A methionine, one greasy side chain on a surface rich in arginine and lysine, is the most distinctive residue of this site on a SpoVT-AbrB domain-containing protein from Alphaproteobacteria.

Target sequence: MSLLKSLKLSAAKPQNQPASPQERNREKLRGYLAEQRALAEATVAGKPYAGVRTVTKTDEAGNRSRVEVPRTVRKGWFIGEGGKVFFQLRYGGQPLELAKGMTSVEADDLAAIGPIIDTLDQAVLAGEFDAAVAAAAQARAATMKTAKSKKAG

The starting design is a 91-residue helical minibinder: HNPITATQIKNMYNYVEQNHPNLSDEEGTQEEEDVMDEIEDYLDVEKEGKITVQDVQEFFDALDQIPQTRLGRILRRILRRVLRRMLRRLQ

Predicted complex (target, then binder):
């Protein structure tokens, strides 16, 4: 037995560090979930939902102003076999693997989306998706690094 | 300018050209949001989650290195928005 095996080794790290990658990624997921919850609620109510965001624009005279512009919000769910609703937690526009080979949460109908989102939000806070998000971010960065270099011919 | 930053700009542009060739000028599209997320993920990975105010400023200074094409103008706008978001989080 090595001397290290006589010790209680841990992966513990200081808490309360400034915005760790995990914390930032969790906030991105929570933002997605909050927006999807609002979209689902509007859809169940039969109301249109259109997000907005504020951008700064410069007019021809050089004056800056804040202007609200439309924000397109894509449904995070689809209708599948048997009329069931399937919700996906997306990161960077792609569905996350929630378990090996599984990217969807099954719901009986659209009205069940809210409670599912609430459960997913708690799982995000508990760190249950940290590894999946890290893998997705690494894969995307790798894709970006393999963009073709410019060549003749 | 910093050669590493210049390479990262080139990577972003080549990626957008390859994967989003029809990216619209229209603000607020889903495709624009996807590109913002993709760029932010790339920068987070490249800076190992330790992006600094200096890093953000270096990218701001390097925006003119983005090609002056239609996609380049769109990318410049998107990257500026991502950089402002990152700067706000650092405050």
């Amino acid at each position: 037995m090595s001397l290290l095996k006589s010790l209680k080794l841990s992966a513990a790290k200081p808490q309360n560090q400034p915005a760790s990658p995990q914390e930032r990624n969790r906030e991105k997921l929570r933002g997605y979930l909050a927006e999807q919850r609002a979209l689902a609620e509007a859809t169940v109510a039969g109301k249109p939902y259109a997000g907005v965001r504020t951008v700064t624009k410069t007019d021809e005279a050089g004056n800056r102003s804040r202007v609200e512009v439309p924000r397109t919000v894509r449904k995070g769910w689809f209708i599948g076999e048997g009329g069931k609703v399937f919700f996906q937690l997306r990161y960077g526009g792609q569905p996350l693997e929630l378990a090996k080979g599984m990217t969807s949460v099954e719901a009986d109908d659209l009205a069940a989306i809210g409670p599912i989102i609430d459960t997913l939000d708690q799982a995000v806070l508990a760190g249950e998706f940290d590894a999946a998000v890290a893998a997705a971010a690494q894969a995307r960065a790798a894709t970006m690094k393999t963009a073709k270099s410019k060549k003749a011919g | 300018h910093n050669p590493i930053t210049a390479t990262q700009i080139k990577n972003m542009y080549n990626y957008v050209e390859q994967n989003h060739p029809n990216l619209s000028d229209e603000e607020g599209t889903q495709e624009e949001e996807d590109v913002m997320d993709e760029i932010e993920d790339y920068l987070d990975v490249e800076k190992e989650g330790k992006i600094t105010v200096q890093d953000v400023q270096e990218f701001f200074d390097a925006l003119d290195q983005i090609p002056q094409t239609r996609l380049g103008r769109i990318l410049r706008r998107i990257l500026r928005r991502v950089l402002r978001r990152m700067l706000r989080r650092l405050q």

Every verdict on binding here is computed from the interface of a predicted structure, and nothing is measured. Residues belong to the binder unless marked as the target's.

## Variant 1

Q: How do Asp34Leu, Asp44Arg and Gly49Ile affect the starting design?

A: The predicted effect is neutral, so the starting design remains the running best. On helix 2, Leu34 gives up a salt bridge to target Arg74 and rests against target Gly92, while Arg44 replaces a salt bridge to target Arg24 with a meeting of like charges. Loop residue Ile49 reaches target Pro21, and the pose shifts. The new packing may offset the lost charge pairs.

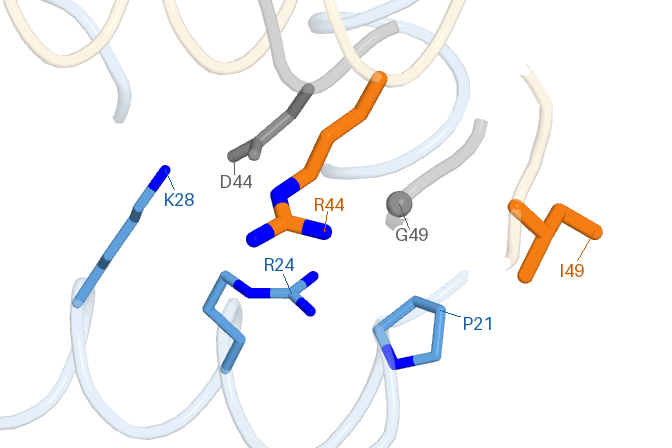
Asp44Arg and Gly49Ile, with old side chains in gray, new ones in orange, and target Pro21, Arg24 and Lys28 in blue. In every panel, a dashed line is a polar contact in that particular model; some don't hold up in repeat predictions, and the text doesn't count them.

## Variant 2

Q: What follows from Ala6Ser, Glu38Gln and Ala62Gly?

A: This variant is far superior by the score and becomes the running best. On helix 2, Glu38 forms a salt bridge with target Arg140. Gln38 still lies against that arginine but hydrogen-bonds to the backbone of target Gly92, and Gly28 gains a backbone hydrogen bond to target Arg71. An amide can donate a hydrogen bond where a carboxylate cannot. Since positions 6 and 62 make no steady contact, Gln38 is the likeliest contributor, though it is not tested alone.

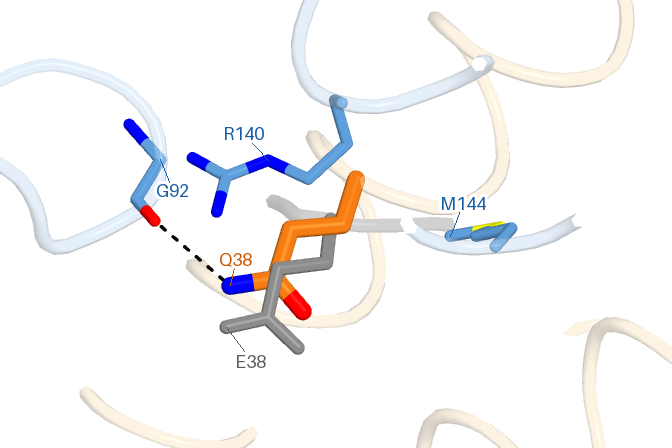
Glu38Gln beside target Gly92, Arg140 and Met144.

## Variant 3

Q: How does the design fare with Glu27Phe, Asp34Ala and Asp41Gln?

A: It underperforms badly in silico. Loop residue Phe27 finds target Lys57, but Ala34 loses the aspartate's hydrogen bond to the backbone of target Gly93. Gln41 hydrogen-bonds to target Arg140 instead of target Tyr91. The original polar contacts with this target loop may be worth more than their replacements.

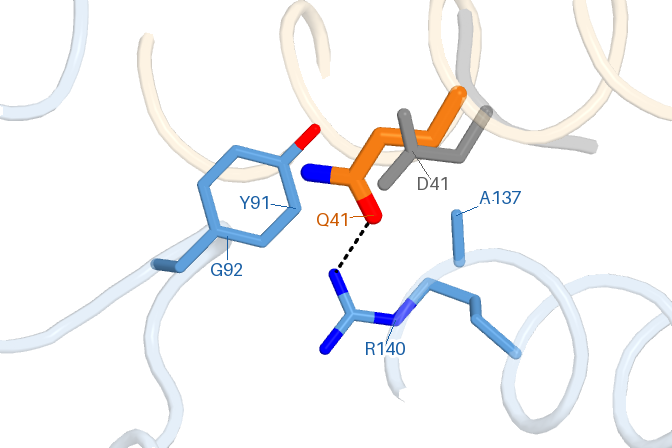
Asp41Gln among target Tyr91, Gly92, Ala137 and Arg140.

## Variant 4

Q: What is the effect of Asn14Gln, Glu33Phe and Arg89Met?

A: The predicted effect is negative. Gln14 sits closer to target Ala147 and Lys148, and Met89 touches target Arg24 without the former like charge. However, Phe33 trades a salt bridge with target Arg71 for packing against target Arg53, and nearby Gln30 loses its contacts. Loosening this end of helix 2 plausibly outweighs the gains.

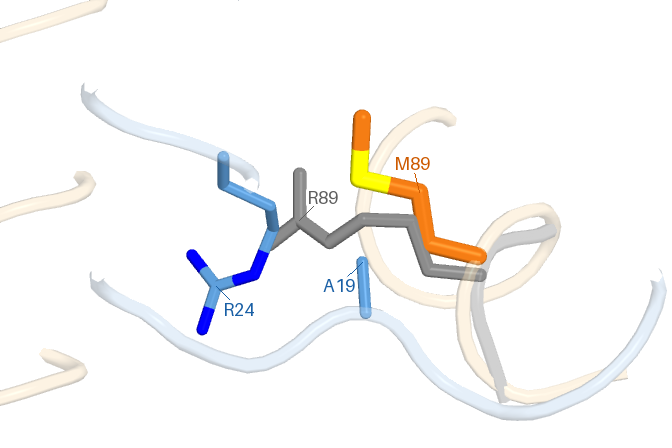
Arg89Met near target Ala19 and Arg24, with the old binder laid onto the new pose.

## Variant 5

Q: What happens with Asn11Asp, Gln38Asp and Glu46Trp?

A: Together they are predicted to destabilize the complex greatly. Asp38 restores a salt bridge to target Arg140 but loses the hydrogen bond to target Gly92, again suggesting that an amide suits this spot better than an acid. Asp11 only grazes target Met144, and Trp46 forfeits the salt bridge to target Lys145, so the cost may be shared.

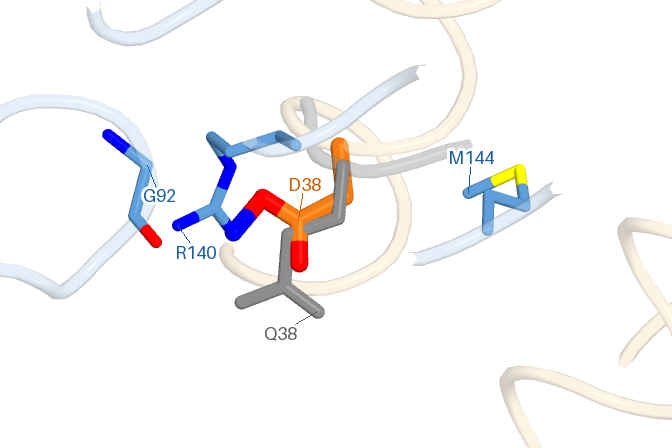
Gln38Asp with target Gly92, Arg140 and Met144.

## Variant 6

Q: Where do Tyr15Arg, Gln18Leu and Asp34Tyr leave the design?

A: It is far inferior by the score. On helix 1, Tyr15 packs against target Arg140 and hydrogen-bonds to it, whereas Arg15 bonds to the backbone of target Thr143, perhaps avoiding a like charge. Leu18 makes no lasting contact. Tyr34 loses the hydrogen bond to target Gly93, and the bond from Gln38 to target Gly92 also disappears.

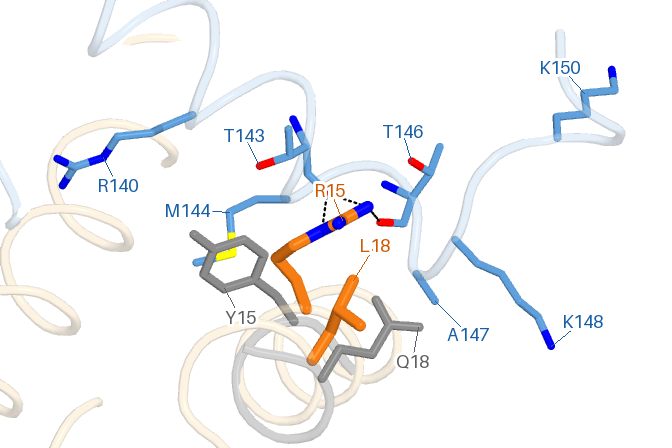
Tyr15Arg and Gln18Leu alongside target Arg140, Thr143, Met144, Ala147 and Lys150.

## Variant 7

Q: What do Glu27Arg, Asp41Glu and Asp44Ser do?

A: Their predicted effect is strongly negative. Glu41 keeps the hydrogen bond to target Tyr91 and adds a salt bridge to target Arg140, but Tyr15 loses its hold on that arginine. Ser44 drops the salt bridge to target Arg24. Arg27 pairs backbones with target Thr56 while bringing positive charge near target Arg64. Removing two acids may suit this basic surface poorly.

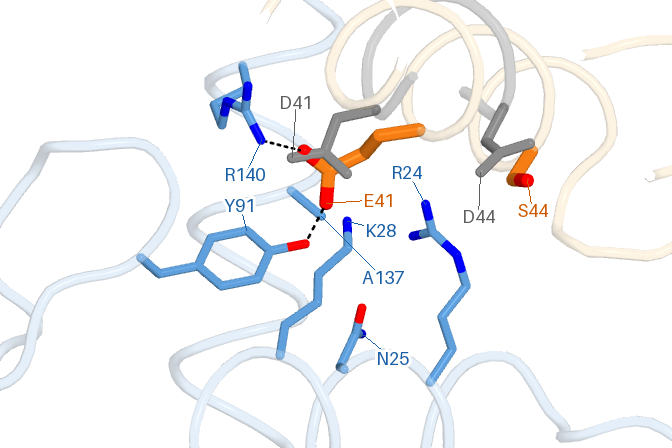
Asp41Glu and Asp44Ser with target Arg24, Lys28, Tyr91 and Arg140.

## Variant 8

Q: How does a variant with Asp34Pro, Gln38Lys and Asp41Glu compare with the running best?

A: It underperforms by a wide margin in silico. The binder cannot be placed reliably, so its contacts offer no explanation. In general terms, proline could distort helix 2 where Asp34 meets target Gly92 and Gly93, and Lys38 would put positive charge beside target Arg140.

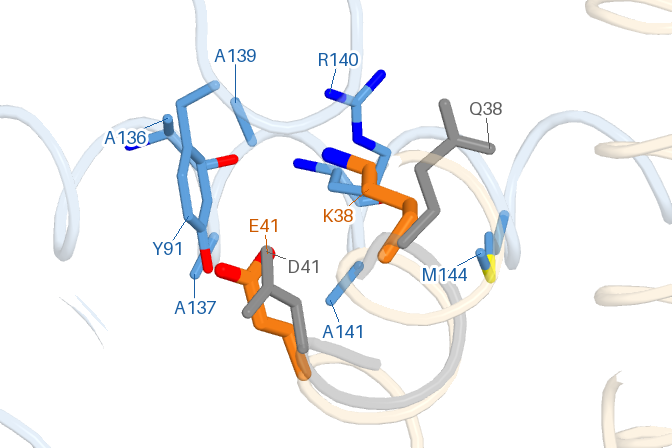
Asp41Glu and Gln38Lys laid onto the earlier design's pose, near target Tyr91, Ala137, Arg140 and Met144.

## Variant 9

Q: What comes of Gln18Lys, Lys47Tyr and Glu48Gly?

A: The variant outperforms the running best in silico, and all three substitutions are carried forward. Gln18 on helix 1 only brushes target Ala147 and Lys150, and Lys18 has no steady partner. Positions 47 and 48, where helix 2 gives way to a loop, lack one both before and after. The contacts do not explain the gain.

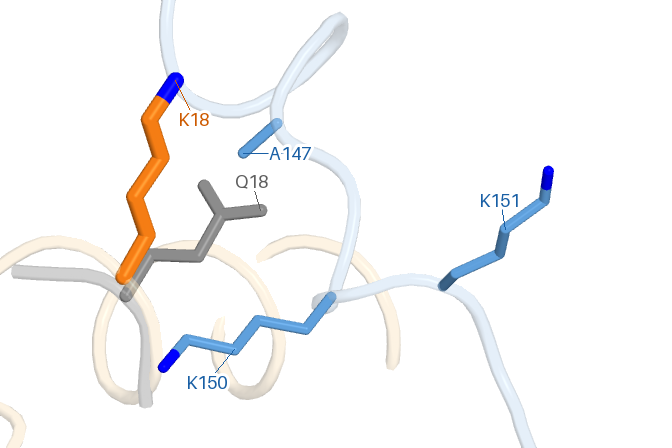
Gln18Lys near target Ala147, Lys150 and Lys151.

## Variant 10

Q: How does the design respond to Lys18Glu, Asp61Gln and Thr69Ser?

A: By the score, it becomes far inferior. Glu18 now touches target Lys150, while Gln61 on helix 3 and Ser69 in a loop remain off the interface. No lost contact accounts for the drop, but it shows that adding an acid near a target lysine guarantees nothing.

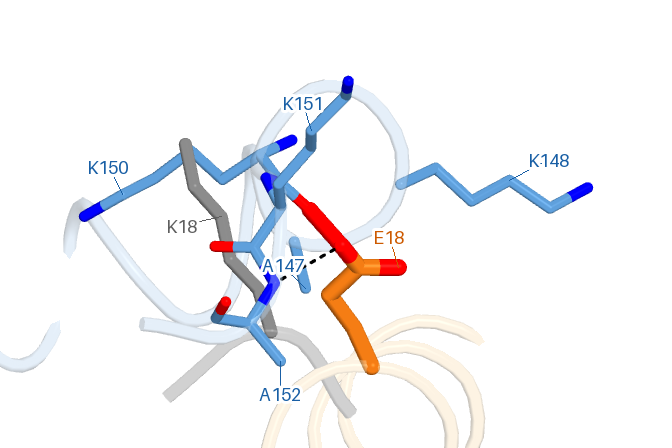
Lys18Glu near target Lys148, Lys150 and Lys151.

## Variant 11

Q: What is predicted for Asn11His, Glu26Leu and Glu40Asp?

A: They are predicted to destabilize the complex substantially. His11 keeps contact with target Met144 and adds target Lys145, but Leu26 loses the loop's salt bridge to target Arg53. Glu40 bridges target Arg24 and Lys28, whereas Asp40 reaches only the arginine, possibly because it is shorter. The pose also shifts, and Tyr15 parts from target Arg140.

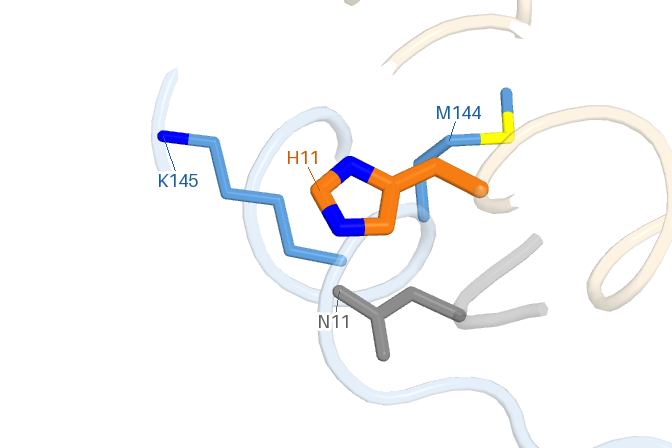
Asn11His beside target Met144 and Lys145.

## Variant 12

Q: What results from Asn14Tyr, Glu33Tyr and Arg89Gln?

A: The predicted effect is large and negative. Tyr14 keeps target Ala147 and Lys148 but not target Ser149, and Gln89 scarcely reaches target Arg24. Tyr33 lies against target Arg53 and Arg71 without the former salt bridge. As with Phe33, Gln30 loses target Val73 and Arg74, which suggests that Glu33 helps seat this end of helix 2.

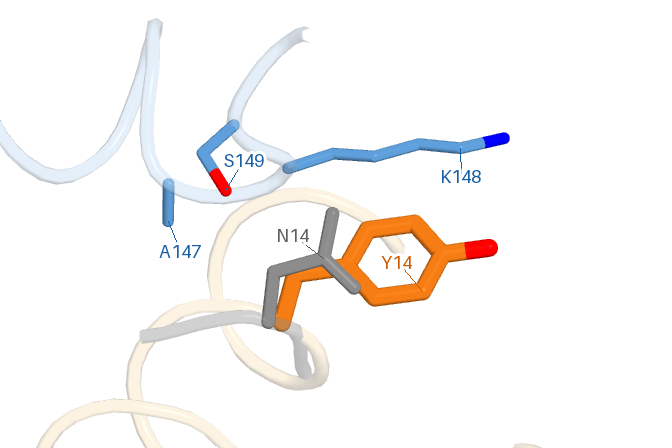
Asn14Tyr with target Ala147, Lys148 and Ser149.

## Variant 13

Q: How do Glu26Lys, Tyr42Arg and Arg89Lys fare?

A: They underperform severely in silico, and no trustworthy pose emerges. In the running best, Glu26 pairs with target Arg53, Tyr42 covers target Ala141 and Met144, and Arg89 lies against target Arg24. Reversing the charge at 26 and putting a charge on the nonpolar patch are both plausible causes.

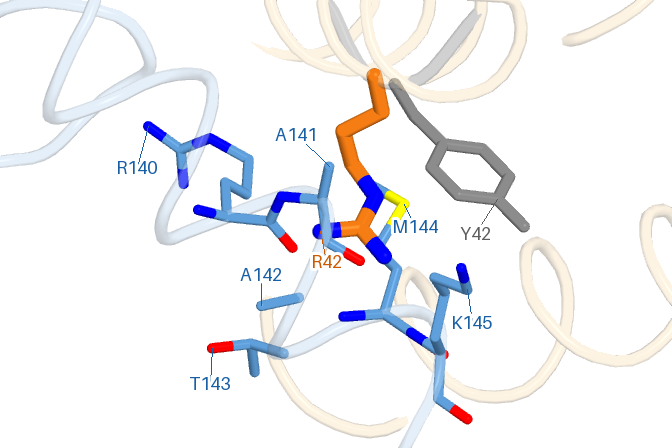
Tyr42Arg laid onto the earlier design's pose, beside target Arg140, Ala141, Met144 and Lys145.

## Variant 14

Q: What is the outcome of Glu27Tyr, Glu33Gln and Val45Ser?

A: The variant is far inferior by the score, with a placement too uncertain to interpret. Tyr27 alters a loop residue that meets target Arg53 and Val55, and Gln33 cannot keep the salt bridge to target Arg71. Ser45 offers less nonpolar surface than valine to target Ala137, Gln138 and Ala141. Any of these could contribute.

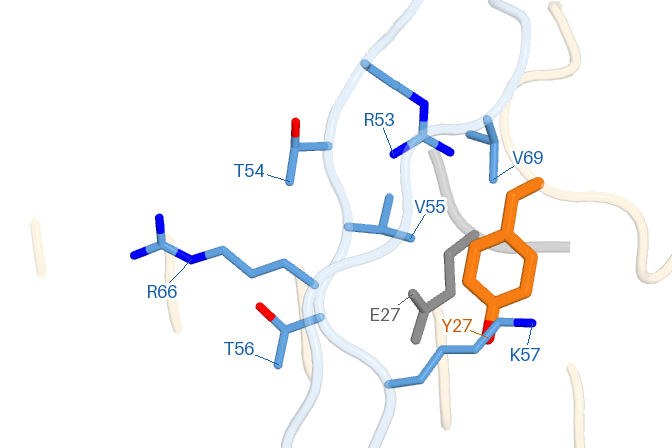
Glu27Tyr near target Arg53, Val55, Thr56 and Lys57.

## Variant 15

Q: What changes with Asn14Gln, Asp34Asn and Gln38Phe?

A: Strong destabilization of the complex is predicted. Phe38 rests on target Arg140, Thr143 and Met144, but its ring cannot replace the hydrogen bond to target Gly92. Asn34 leaves target Gly92 and Gly93, Gln14 only skims target Ala147, and the binder shifts. Added nonpolar contact apparently fails to make up for these losses.

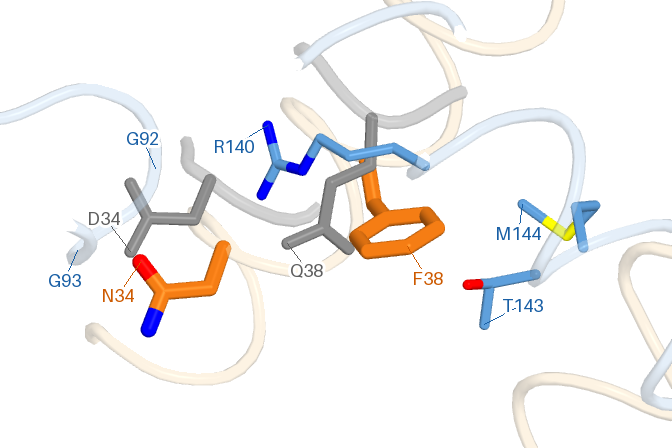
Gln38Phe and Asp34Asn with target Gly92, Gly93, Arg140, Thr143 and Met144.

## Variant 16

Q: How do Glu17Asp, Gln38Tyr and Asp44Gln affect the running best?

A: The result underperforms heavily in silico. Position 17 stays out of contact, and Gln44 touches target Arg24 without a salt bridge. Tyr38 meets target Arg140 and Met144 but lacks the bond to target Gly92. As with Phe38, the pose moves and Tyr15 loses target Arg140, so a ring at 38 may crowd Tyr15 aside.

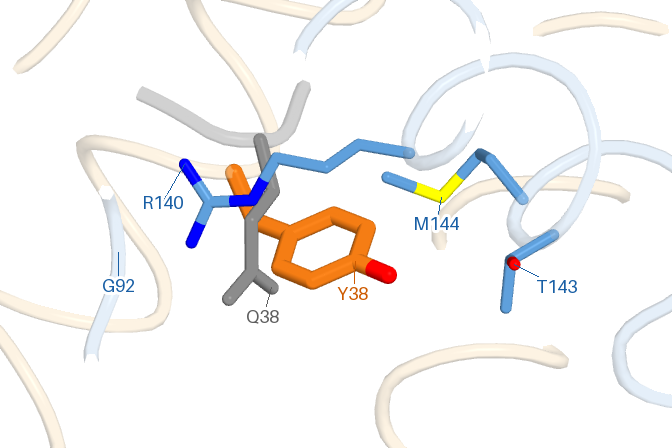
Gln38Tyr among target Gly92, Arg140, Thr143 and Met144.

## Variant 17

Q: What follows from His20Asn, Leu23Asp and Gln30Ala?

A: The predicted effect is sharply negative, and the pose is unreliable. Ala30 lacks the amide with which Gln30 bonds to the backbone of target Arg74. His20 and Leu23 have no steady target partners, though replacing them might reshape the loop leading into helix 2.

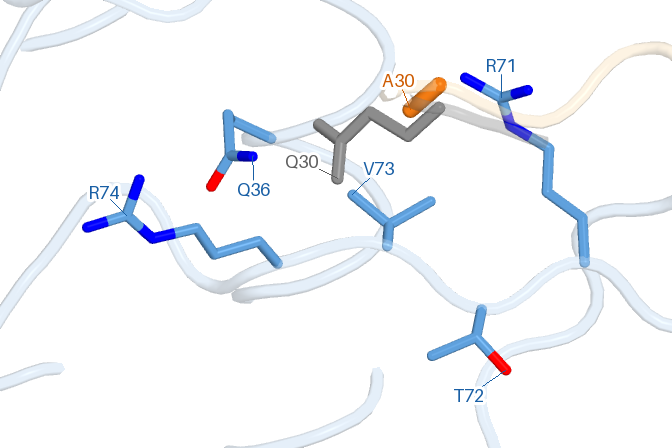
Gln30Ala laid onto the earlier design's pose, near target Arg71, Val73 and Arg74.

## Variant 18

Q: What do Asn22Asp, Gln68Glu and Arg85Lys do?

A: The variant is about level by the score, and the running best stands. Loop positions 22 and 68 remain away from the interface. On helix 4, Lys85 no longer makes Arg85's close approach to target Lys28, with no evident benefit from separating the like charges.

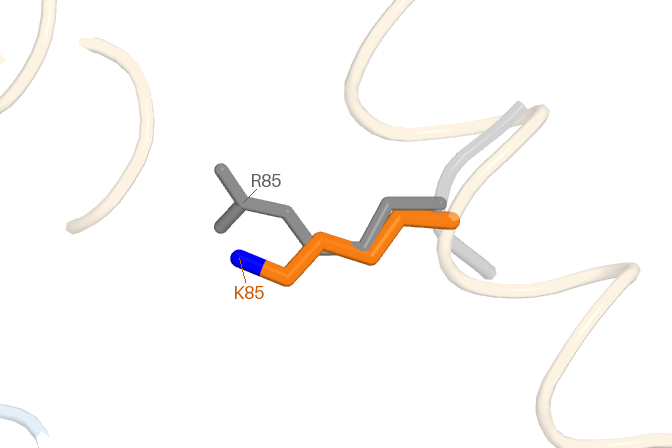
Arg85Lys, with no target residue close enough to be drawn.

## What this target wants

The overall best is variant 9, far superior to the start by the score and with a confidently predicted interface. It carries Ala6Ser, Gln18Lys, Glu38Gln, Lys47Tyr, Glu48Gly and Ala62Gly.

Final sequence: HNPITSTQIKNMYNYVEKNHPNLSDEEGTQEEEDVMDQIEDYLDVEYGGKITVQDVQEFFDGLDQIPQTRLGRILRRILRRVLRRMLRRLQ

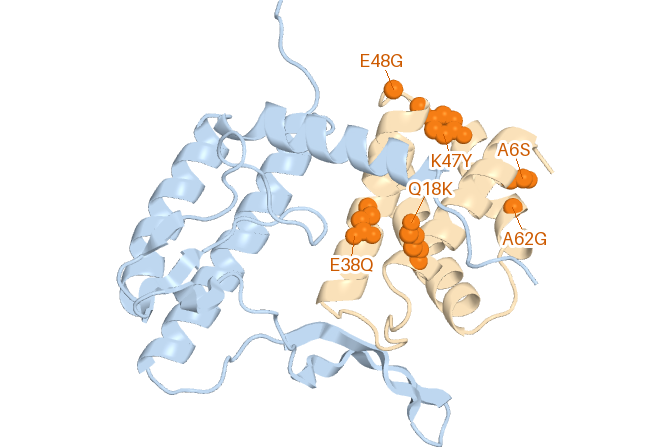
The final complex, with the target in pale blue, the binder in pale orange and side chains that differ from the start as orange spheres.

The predictions favor an acidic helix 2 laid along the target's basic surface. Glu33 pairs with target Arg71, Asp37 and Glu40 with target Lys28, Glu40 and Asp44 with target Arg24, and Glu46 with target Lys145. In the preceding loop, Glu26 pairs with target Arg53. Among these charges, they favor well-placed hydrogen bonds: neutral amides at 30 and 38 for the backbones of target Arg74 and Gly92, and aspartate at 41 for target Tyr91. The target helix bearing Met144 calls for aromatic or nonpolar cover, supplied by the binder's Tyr15, Tyr42 and Val45, with Tyr15 also bonding to target Arg140.

The predictions disfavor variants with a charge or a ring at 38, a ring at 33, arginine in place of Tyr15 or Tyr42, or no acid at 26. Not every charge pair appears essential, since one variant reverses the charge at 44 with little net effect. Because the substitutions always come in groups, each single-position preference remains an inference.